# Designing a minibinder against an HxlR-type helix-turn-helix protein

A surface that mixes charged side chains, small nonpolar patches and exposed backbone poses a chemical problem: a binder must displace water while finding partners for the polar groups it buries. The target here, an HTH hxlR-type domain-containing protein from Bacteria candidate phyla, offered such a surface. Every structure was modelled, and every change in binding was predicted rather than measured.

Target sequence: MPKHYGQPCPVAKSLELVGERWTLLVVRDLLAGPRRFQDLQTSLPGIAPNILSERIKRMEEHGLVAPRLYSDHPPRAEYALTDKGRELGLVVGALAQWGAHHVYPQHALVHEDCGHAVKLVYFCPECSRRVRGEGVKLARAPRRRRARQPSRSSATVTKS

Starting binder, 64 residues: QYFGFGASLVLAMLEPYMTDADRRELARIKREYRAAPGDPAARRRLYDELNRLMNRAQRRMRAQ

The binder had three helices, and the first and third supplied most of its contacts. Each mutant was built from, and compared with, the best design so far, called the incumbent. Edited residues always belong to the binder.

## 1. Positions 7 and 10

Tryptophans in place of Ala7 and Val10, in helix 1, were predicted to weaken binding. Trp10 reached the target's Asp29, Arg35 and Ser43, where valine had made little contact, but Trp7 loosened alanine's packing against target Ala32. Bulky rings may have suited this largely polar patch poorly.

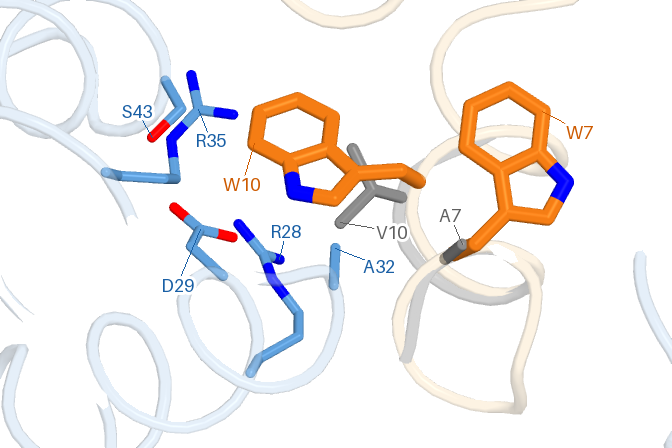
Trp7 and Trp10 near target Asp29, Ala32 and Arg35, with old side chains gray, new ones orange and target residues blue. Dashes in these pictures mark polar contacts in a single prediction; a bond that most other predictions lack is treated as absent in the text.

## 2. Positions 6 and 58

With leucine in place of Gly6 and asparagine in place of Gln58, computed binding fell sharply. No reliable complex emerged. Gly6, in helix 1, had grazed the target's Arg28, Leu31 and Ala32, perhaps leaving little room. Gln58, in helix 3, had rested on target Thr42 and Ser43.

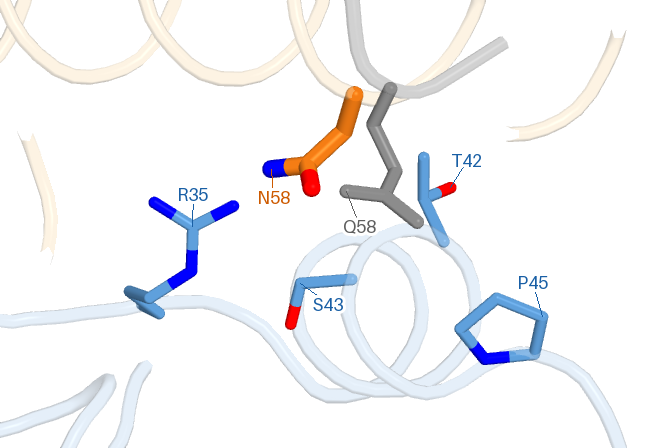
Asparagine in place of Gln58, near target Thr42 and Ser43.

## 3. Positions 5 and 55

Tryptophan in place of Phe5 and proline in place of Asn55 were strongly disfavored by the calculation. The binder's placement became uncertain. Phe5 had lain against the target's Gly93 and Leu109, while Asn55 had hydrogen-bonded to its Arg35 and Asp39. Proline cannot donate such bonds and might also have distorted helix 3.

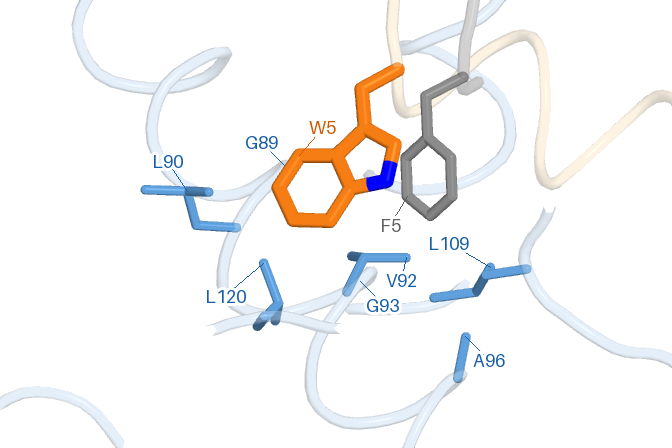
Tryptophan in place of Phe5, near target Gly93 and Leu109.

## 4. Positions 47 and 58

Tryptophan in place of Tyr47 and histidine in place of Gln58 were predicted to boost binding, giving a new incumbent. Trp47 kept tyrosine's packing on target Ala32, Gly33 and Pro34 and added Arg35. It retained the hydrogen bond to Pro34's backbone, though not Gly33's. His58 still covered target Thr42 and Ser43. The broader ring at 47 plausibly helped, but neither edit was tested alone.

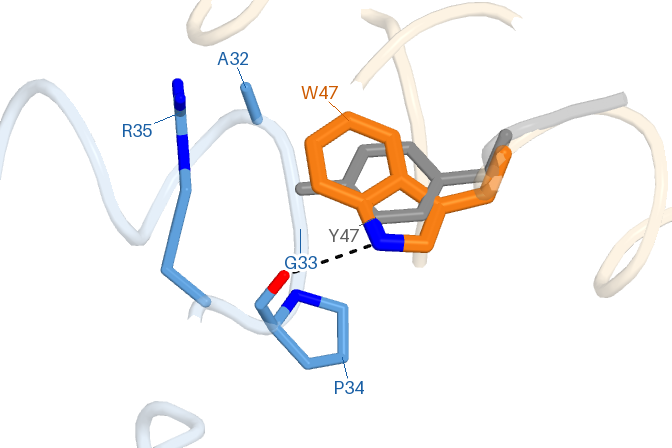
Tryptophan in place of Tyr47, beside target Ala32 through Arg35.

## 5. Positions 7, 61 and 62

Computed binding went up with threonine in place of Ala7, arginine in place of Met61 and asparagine in place of Arg62. All were carried forward. Thr7 only brushed target Ala32. Near the end of helix 3, Arg61 hydrogen-bonded to the backbone of target Ser43, where methionine had lacked a steady partner. Asn62 kept the packing on target Pro45 and bonded to Thr42's backbone. Satisfying exposed backbone may explain the gain.

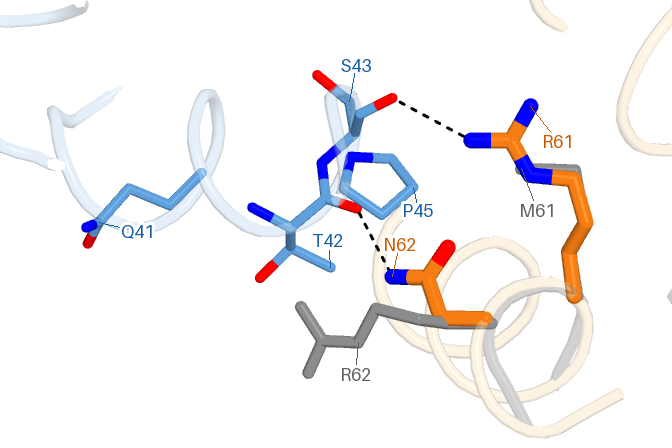
Arg61 and Asn62 in place of methionine and arginine, near target Thr42, Ser43 and Pro45.

## 6. Positions 6 and 62

Tryptophan in place of Gly6 and arginine in place of Asn62 were predicted to destabilize the complex greatly. Trp6 gained packing on the target's Leu31, Gly89, Val92 and Gly93, while Arg62 kept Pro45 but lost the bond to Thr42. Added contact did not guarantee a better fit.

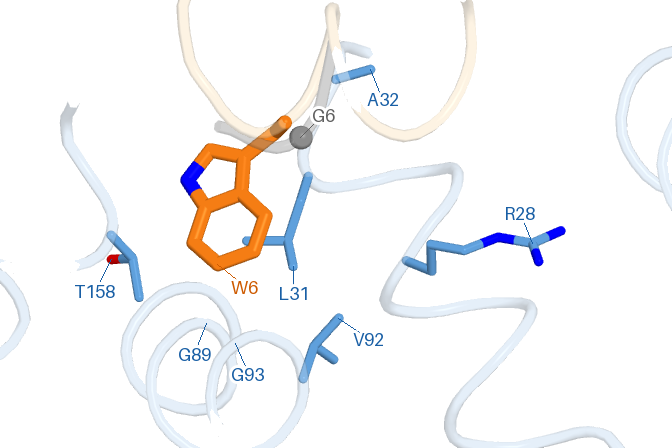
Tryptophan in place of Gly6, near target Leu31, Val92 and Gly93.

## 7. Positions 5 and 54

The calculation heavily disfavored aspartate in place of Phe5 together with serine in place of Met54. It found no dependable binding arrangement. Met54, in helix 3, had hardly reached target Arg35, so the likelier cause was putting a charge on the target's nonpolar Gly93 and Leu109 patch.

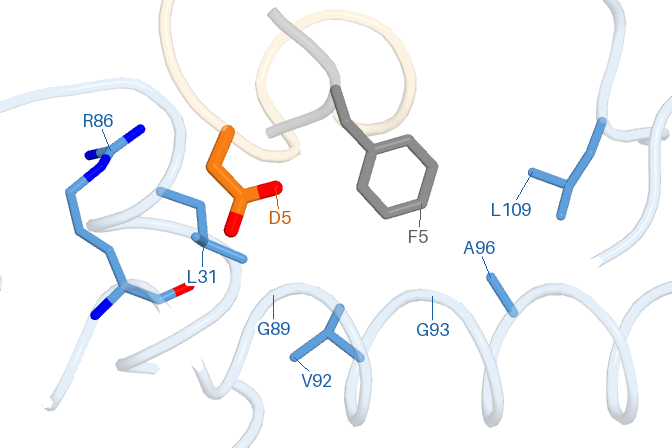
Aspartate in place of Phe5, overlaid on the earlier pose near target Gly93 and Leu109.

## 8. Positions 54, 61 and 62

Arginines in place of Met54 and Asn62, with alanine in place of Arg61, were predicted to diminish binding severely. Arg54 pressed against the like charge of target Arg35. The bonds to the backbones of target Thr42 and Ser43 vanished, as did Trp47's bond to Pro34. Repulsion and lost bonds probably both contributed.

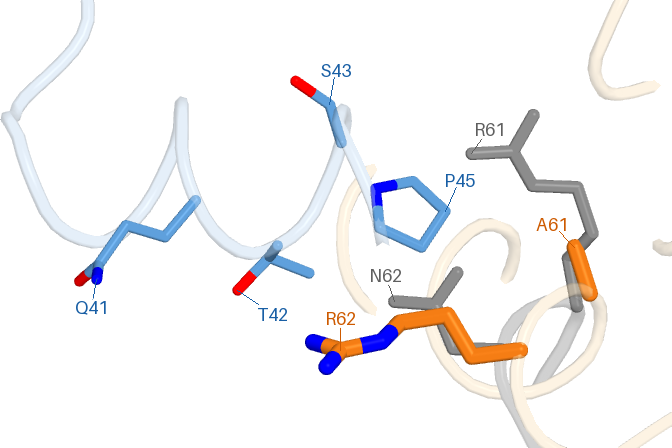
Ala61 and Arg62 in place of arginine and asparagine, near target Thr42 and Ser43.

## 9. Positions 12 and 59

Computed binding dropped steeply with glutamates in place of Ala12 and Arg59. The model could not place the binder with confidence. Ala12, in helix 1, had nestled against target His107, where a longer, charged side chain might not fit. Arg59, in helix 3, had merely skimmed target Thr42.

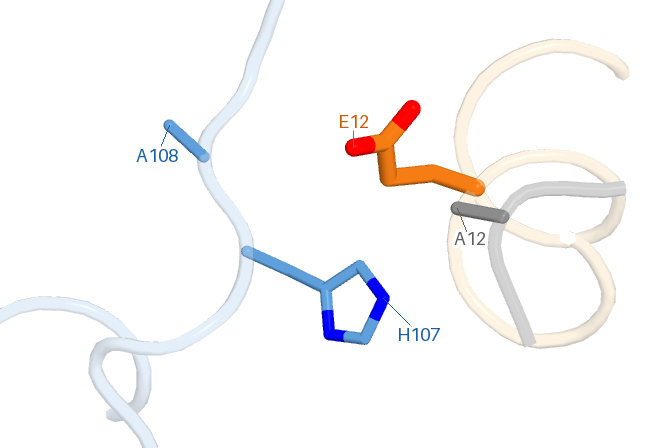
Glutamate in place of Ala12, near target His107 and Ala108.

## 10. Positions 2 and 44

Phenylalanine in place of Tyr2 and methionine in place of Arg44 were predicted to weaken binding greatly. Position 2, in the opening loop, lost its packing on target Gly33 and Pro34. Uncharged Met44, in helix 3, escaped the nearby like charge of target Arg68 but forfeited the salt bridge to Glu78.

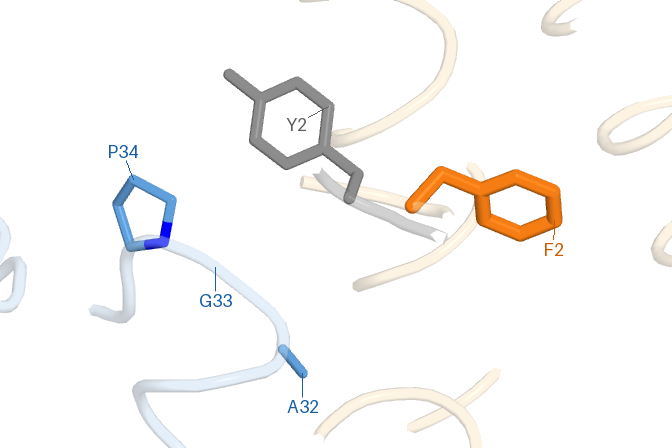
Phenylalanine in place of Tyr2, near target Gly33 and Pro34.

## 11. Positions 9, 51 and 62

Isoleucine in place of Leu9, glutamine in place of Asn51 and leucine in place of Asn62 were strongly disfavored. Ile9 and Leu62 preserved packing on target Arg28 and Pro45, respectively, but leucine could not bond to Thr42. Gln51, midway along helix 3, lost asparagine's hydrogen bonds to target Arg35 and Asp39. New bonds from binder Phe3 and Thr7 to target Ala32 apparently did not compensate.

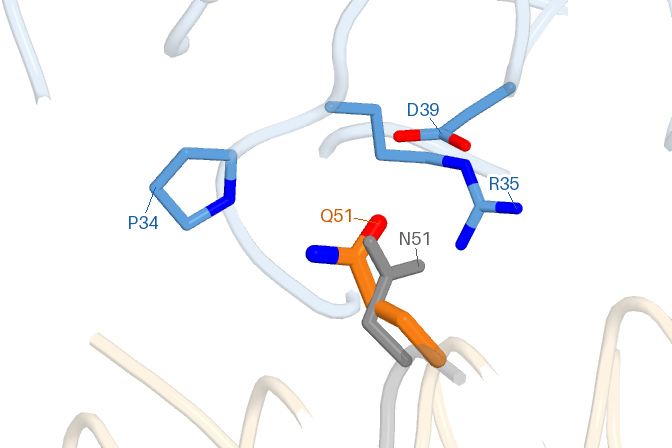
Glutamine in place of Asn51, near target Arg35 and Asp39.

## 12. Positions 9, 61 and 62

Computed binding went far down with glutamine in place of Leu9, alanine in place of Arg61 and arginine in place of Asn62. No trustworthy pose resulted. The edits removed the side chains that had bonded to target Thr42 and Ser43, and made helix 1 more polar where leucine had met target Arg28.

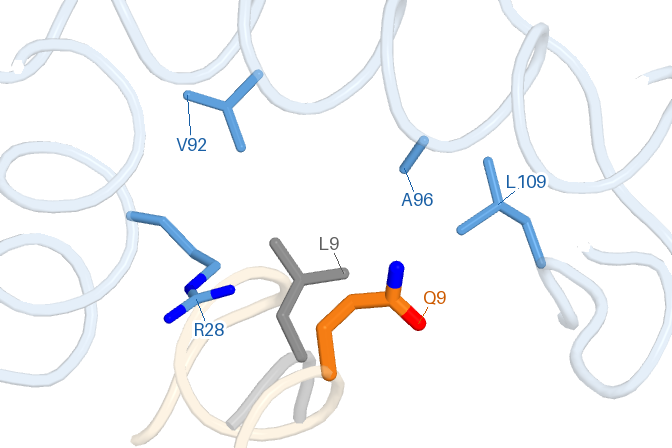
Glutamine in place of Leu9, overlaid on the earlier pose near target Arg28 and Val92.

## 13. Positions 2 and 51

Valine in place of Tyr2 and glycine in place of Asn51 were predicted to destabilize the complex substantially. Val2 found no steady contact, and Gly51 had no side chain to bond with target Arg35 and Asp39. Binder Ala12 and Trp47 also lost contacts, suggesting a wider shift.

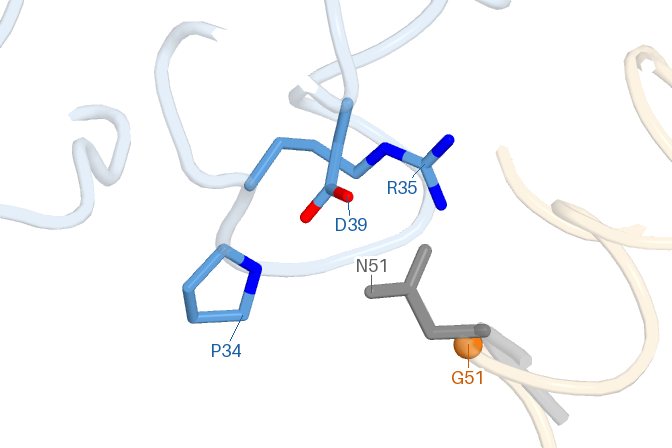
Glycine in place of Asn51, near target Arg35 and Asp39.

## 14. Positions 34 and 51

Leucine in place of Arg34 and glutamine in place of Asn51 were predicted to diminish binding. Neither residue at 34, in helix 2, steadily touched the target. Gln51 leaned on target Asp39 but again lacked asparagine's hydrogen bonds, suggesting that the amide's reach mattered.

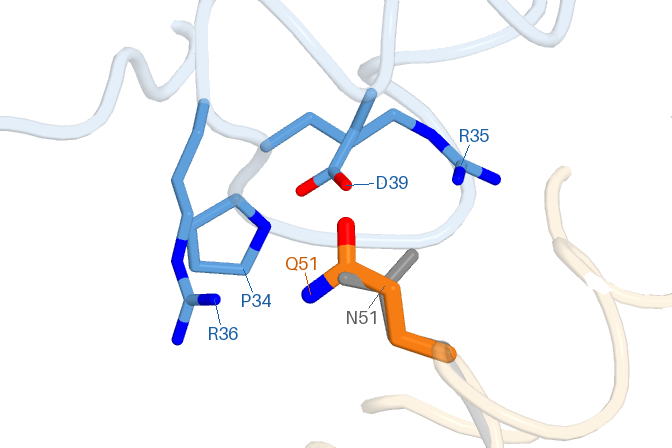
Glutamine in place of Asn51, beside target Pro34, Arg35 and Asp39.

## 15. Positions 10 and 54

Isoleucine in place of Val10 and glutamine in place of Met54 were predicted to strengthen binding, and this mutant became the incumbent. Ile10 settled against target Asp29, which valine had only grazed. Gln54 hydrogen-bonded to target Arg35, a sensible pairing of neutral amide and cation. Elsewhere, binder Lys30 gained a salt bridge to target Glu112, while Leu9 left target Arg28. The credit could not be divided.

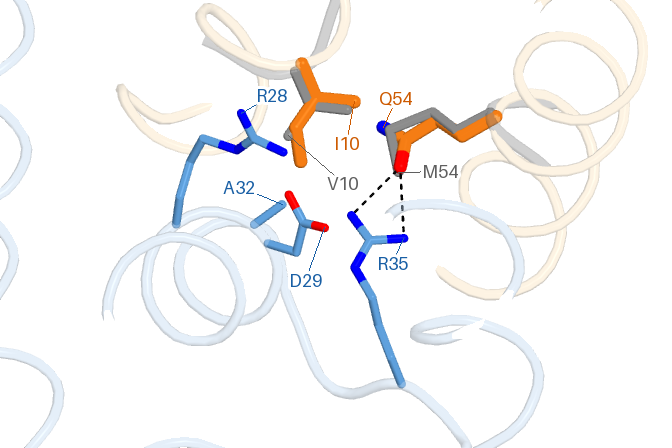
Ile10 and Gln54 in place of valine and methionine, near target Asp29 and Arg35.

## 16. Positions 47, 58 and 62

Arginines in place of Trp47 and Asn62, with tyrosine in place of His58, sent computed binding sharply down. The docking position became unreliable. Arg47 may have been repelled by target Arg35, which tryptophan had covered, though the edits beside target Thr42 could also have been responsible.

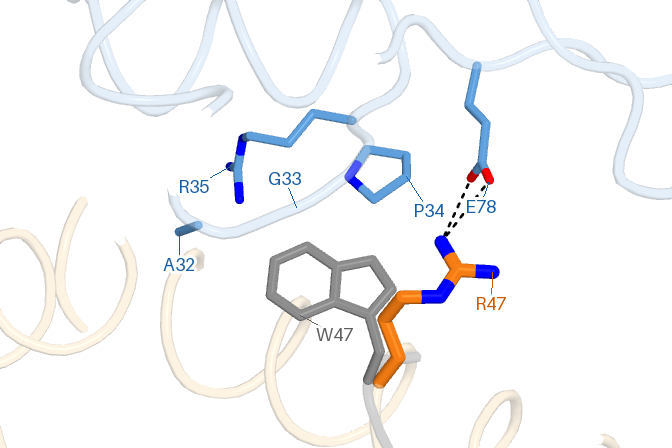
Arginine in place of Trp47, near target Pro34, Arg35 and Glu78.

## 17. Positions 2 and 61

Phenylalanines in place of Tyr2 and Arg61 were heavily disfavored by the calculation. Phe2 left target Gly33 and only brushed Ala32, while Phe61 could not bond to target Ser43. Binder Ala12 and His58 also lost packing. The contacts did not reveal why tyrosine's hydroxyl might matter.

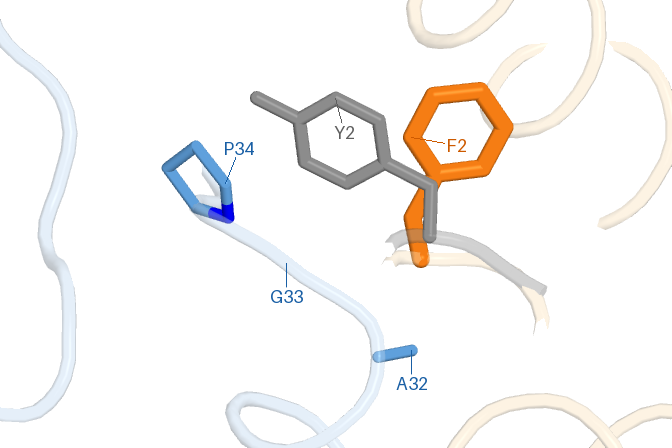
Phenylalanine in place of Tyr2, near target Ala32 and Gly33.

## What this target wants from a binder

Mutant 15 was the overall best, carrying the edits from mutants 4, 5 and 15. Its modelled interface was confident, and it was predicted to bind far better than the start.

Final sequence: QYFGFGTSLILAMLEPYMTDADRRELARIKREYRAAPGDPAARRRLWDELNRLQNRAHRRRNAQ

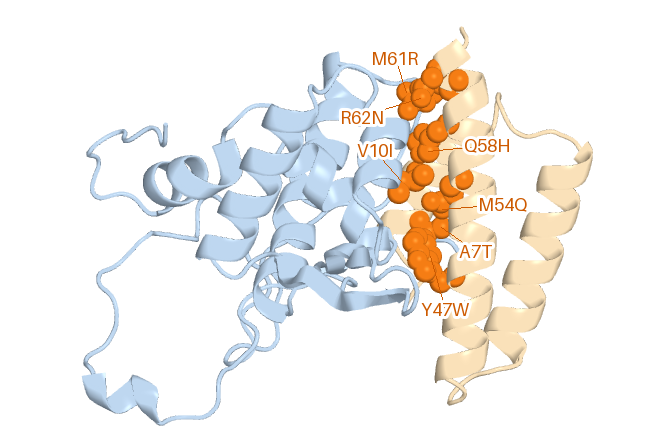
The final complex, with the target pale blue, the binder pale orange and side chains that differ from the start as orange spheres.

Because edits came in groups, preferences at single positions remain inferences. Along helix 3, the predictions favored tryptophan at 47 over the target's Gly33 and Pro34 loop, and neutral amides at 51, 54 and 55 facing target Arg35 and Asp39, specifically asparagine at 51. They favored His58, Arg61 and Asn62 around target Thr42 and Ser43, the latter two bonding to backbone.

In and before helix 1, the favored design used Tyr2, Phe5, Ile10 and small Ala12 for packing. Its Arg44 paired with target Glu78, and its Lys30 and Arg34 with target Glu112.

The predictions argued against bulk at 6, acids at 5 or 12, new positive charge beside target Arg35, and trading hydrogen bonds for extra surface contact.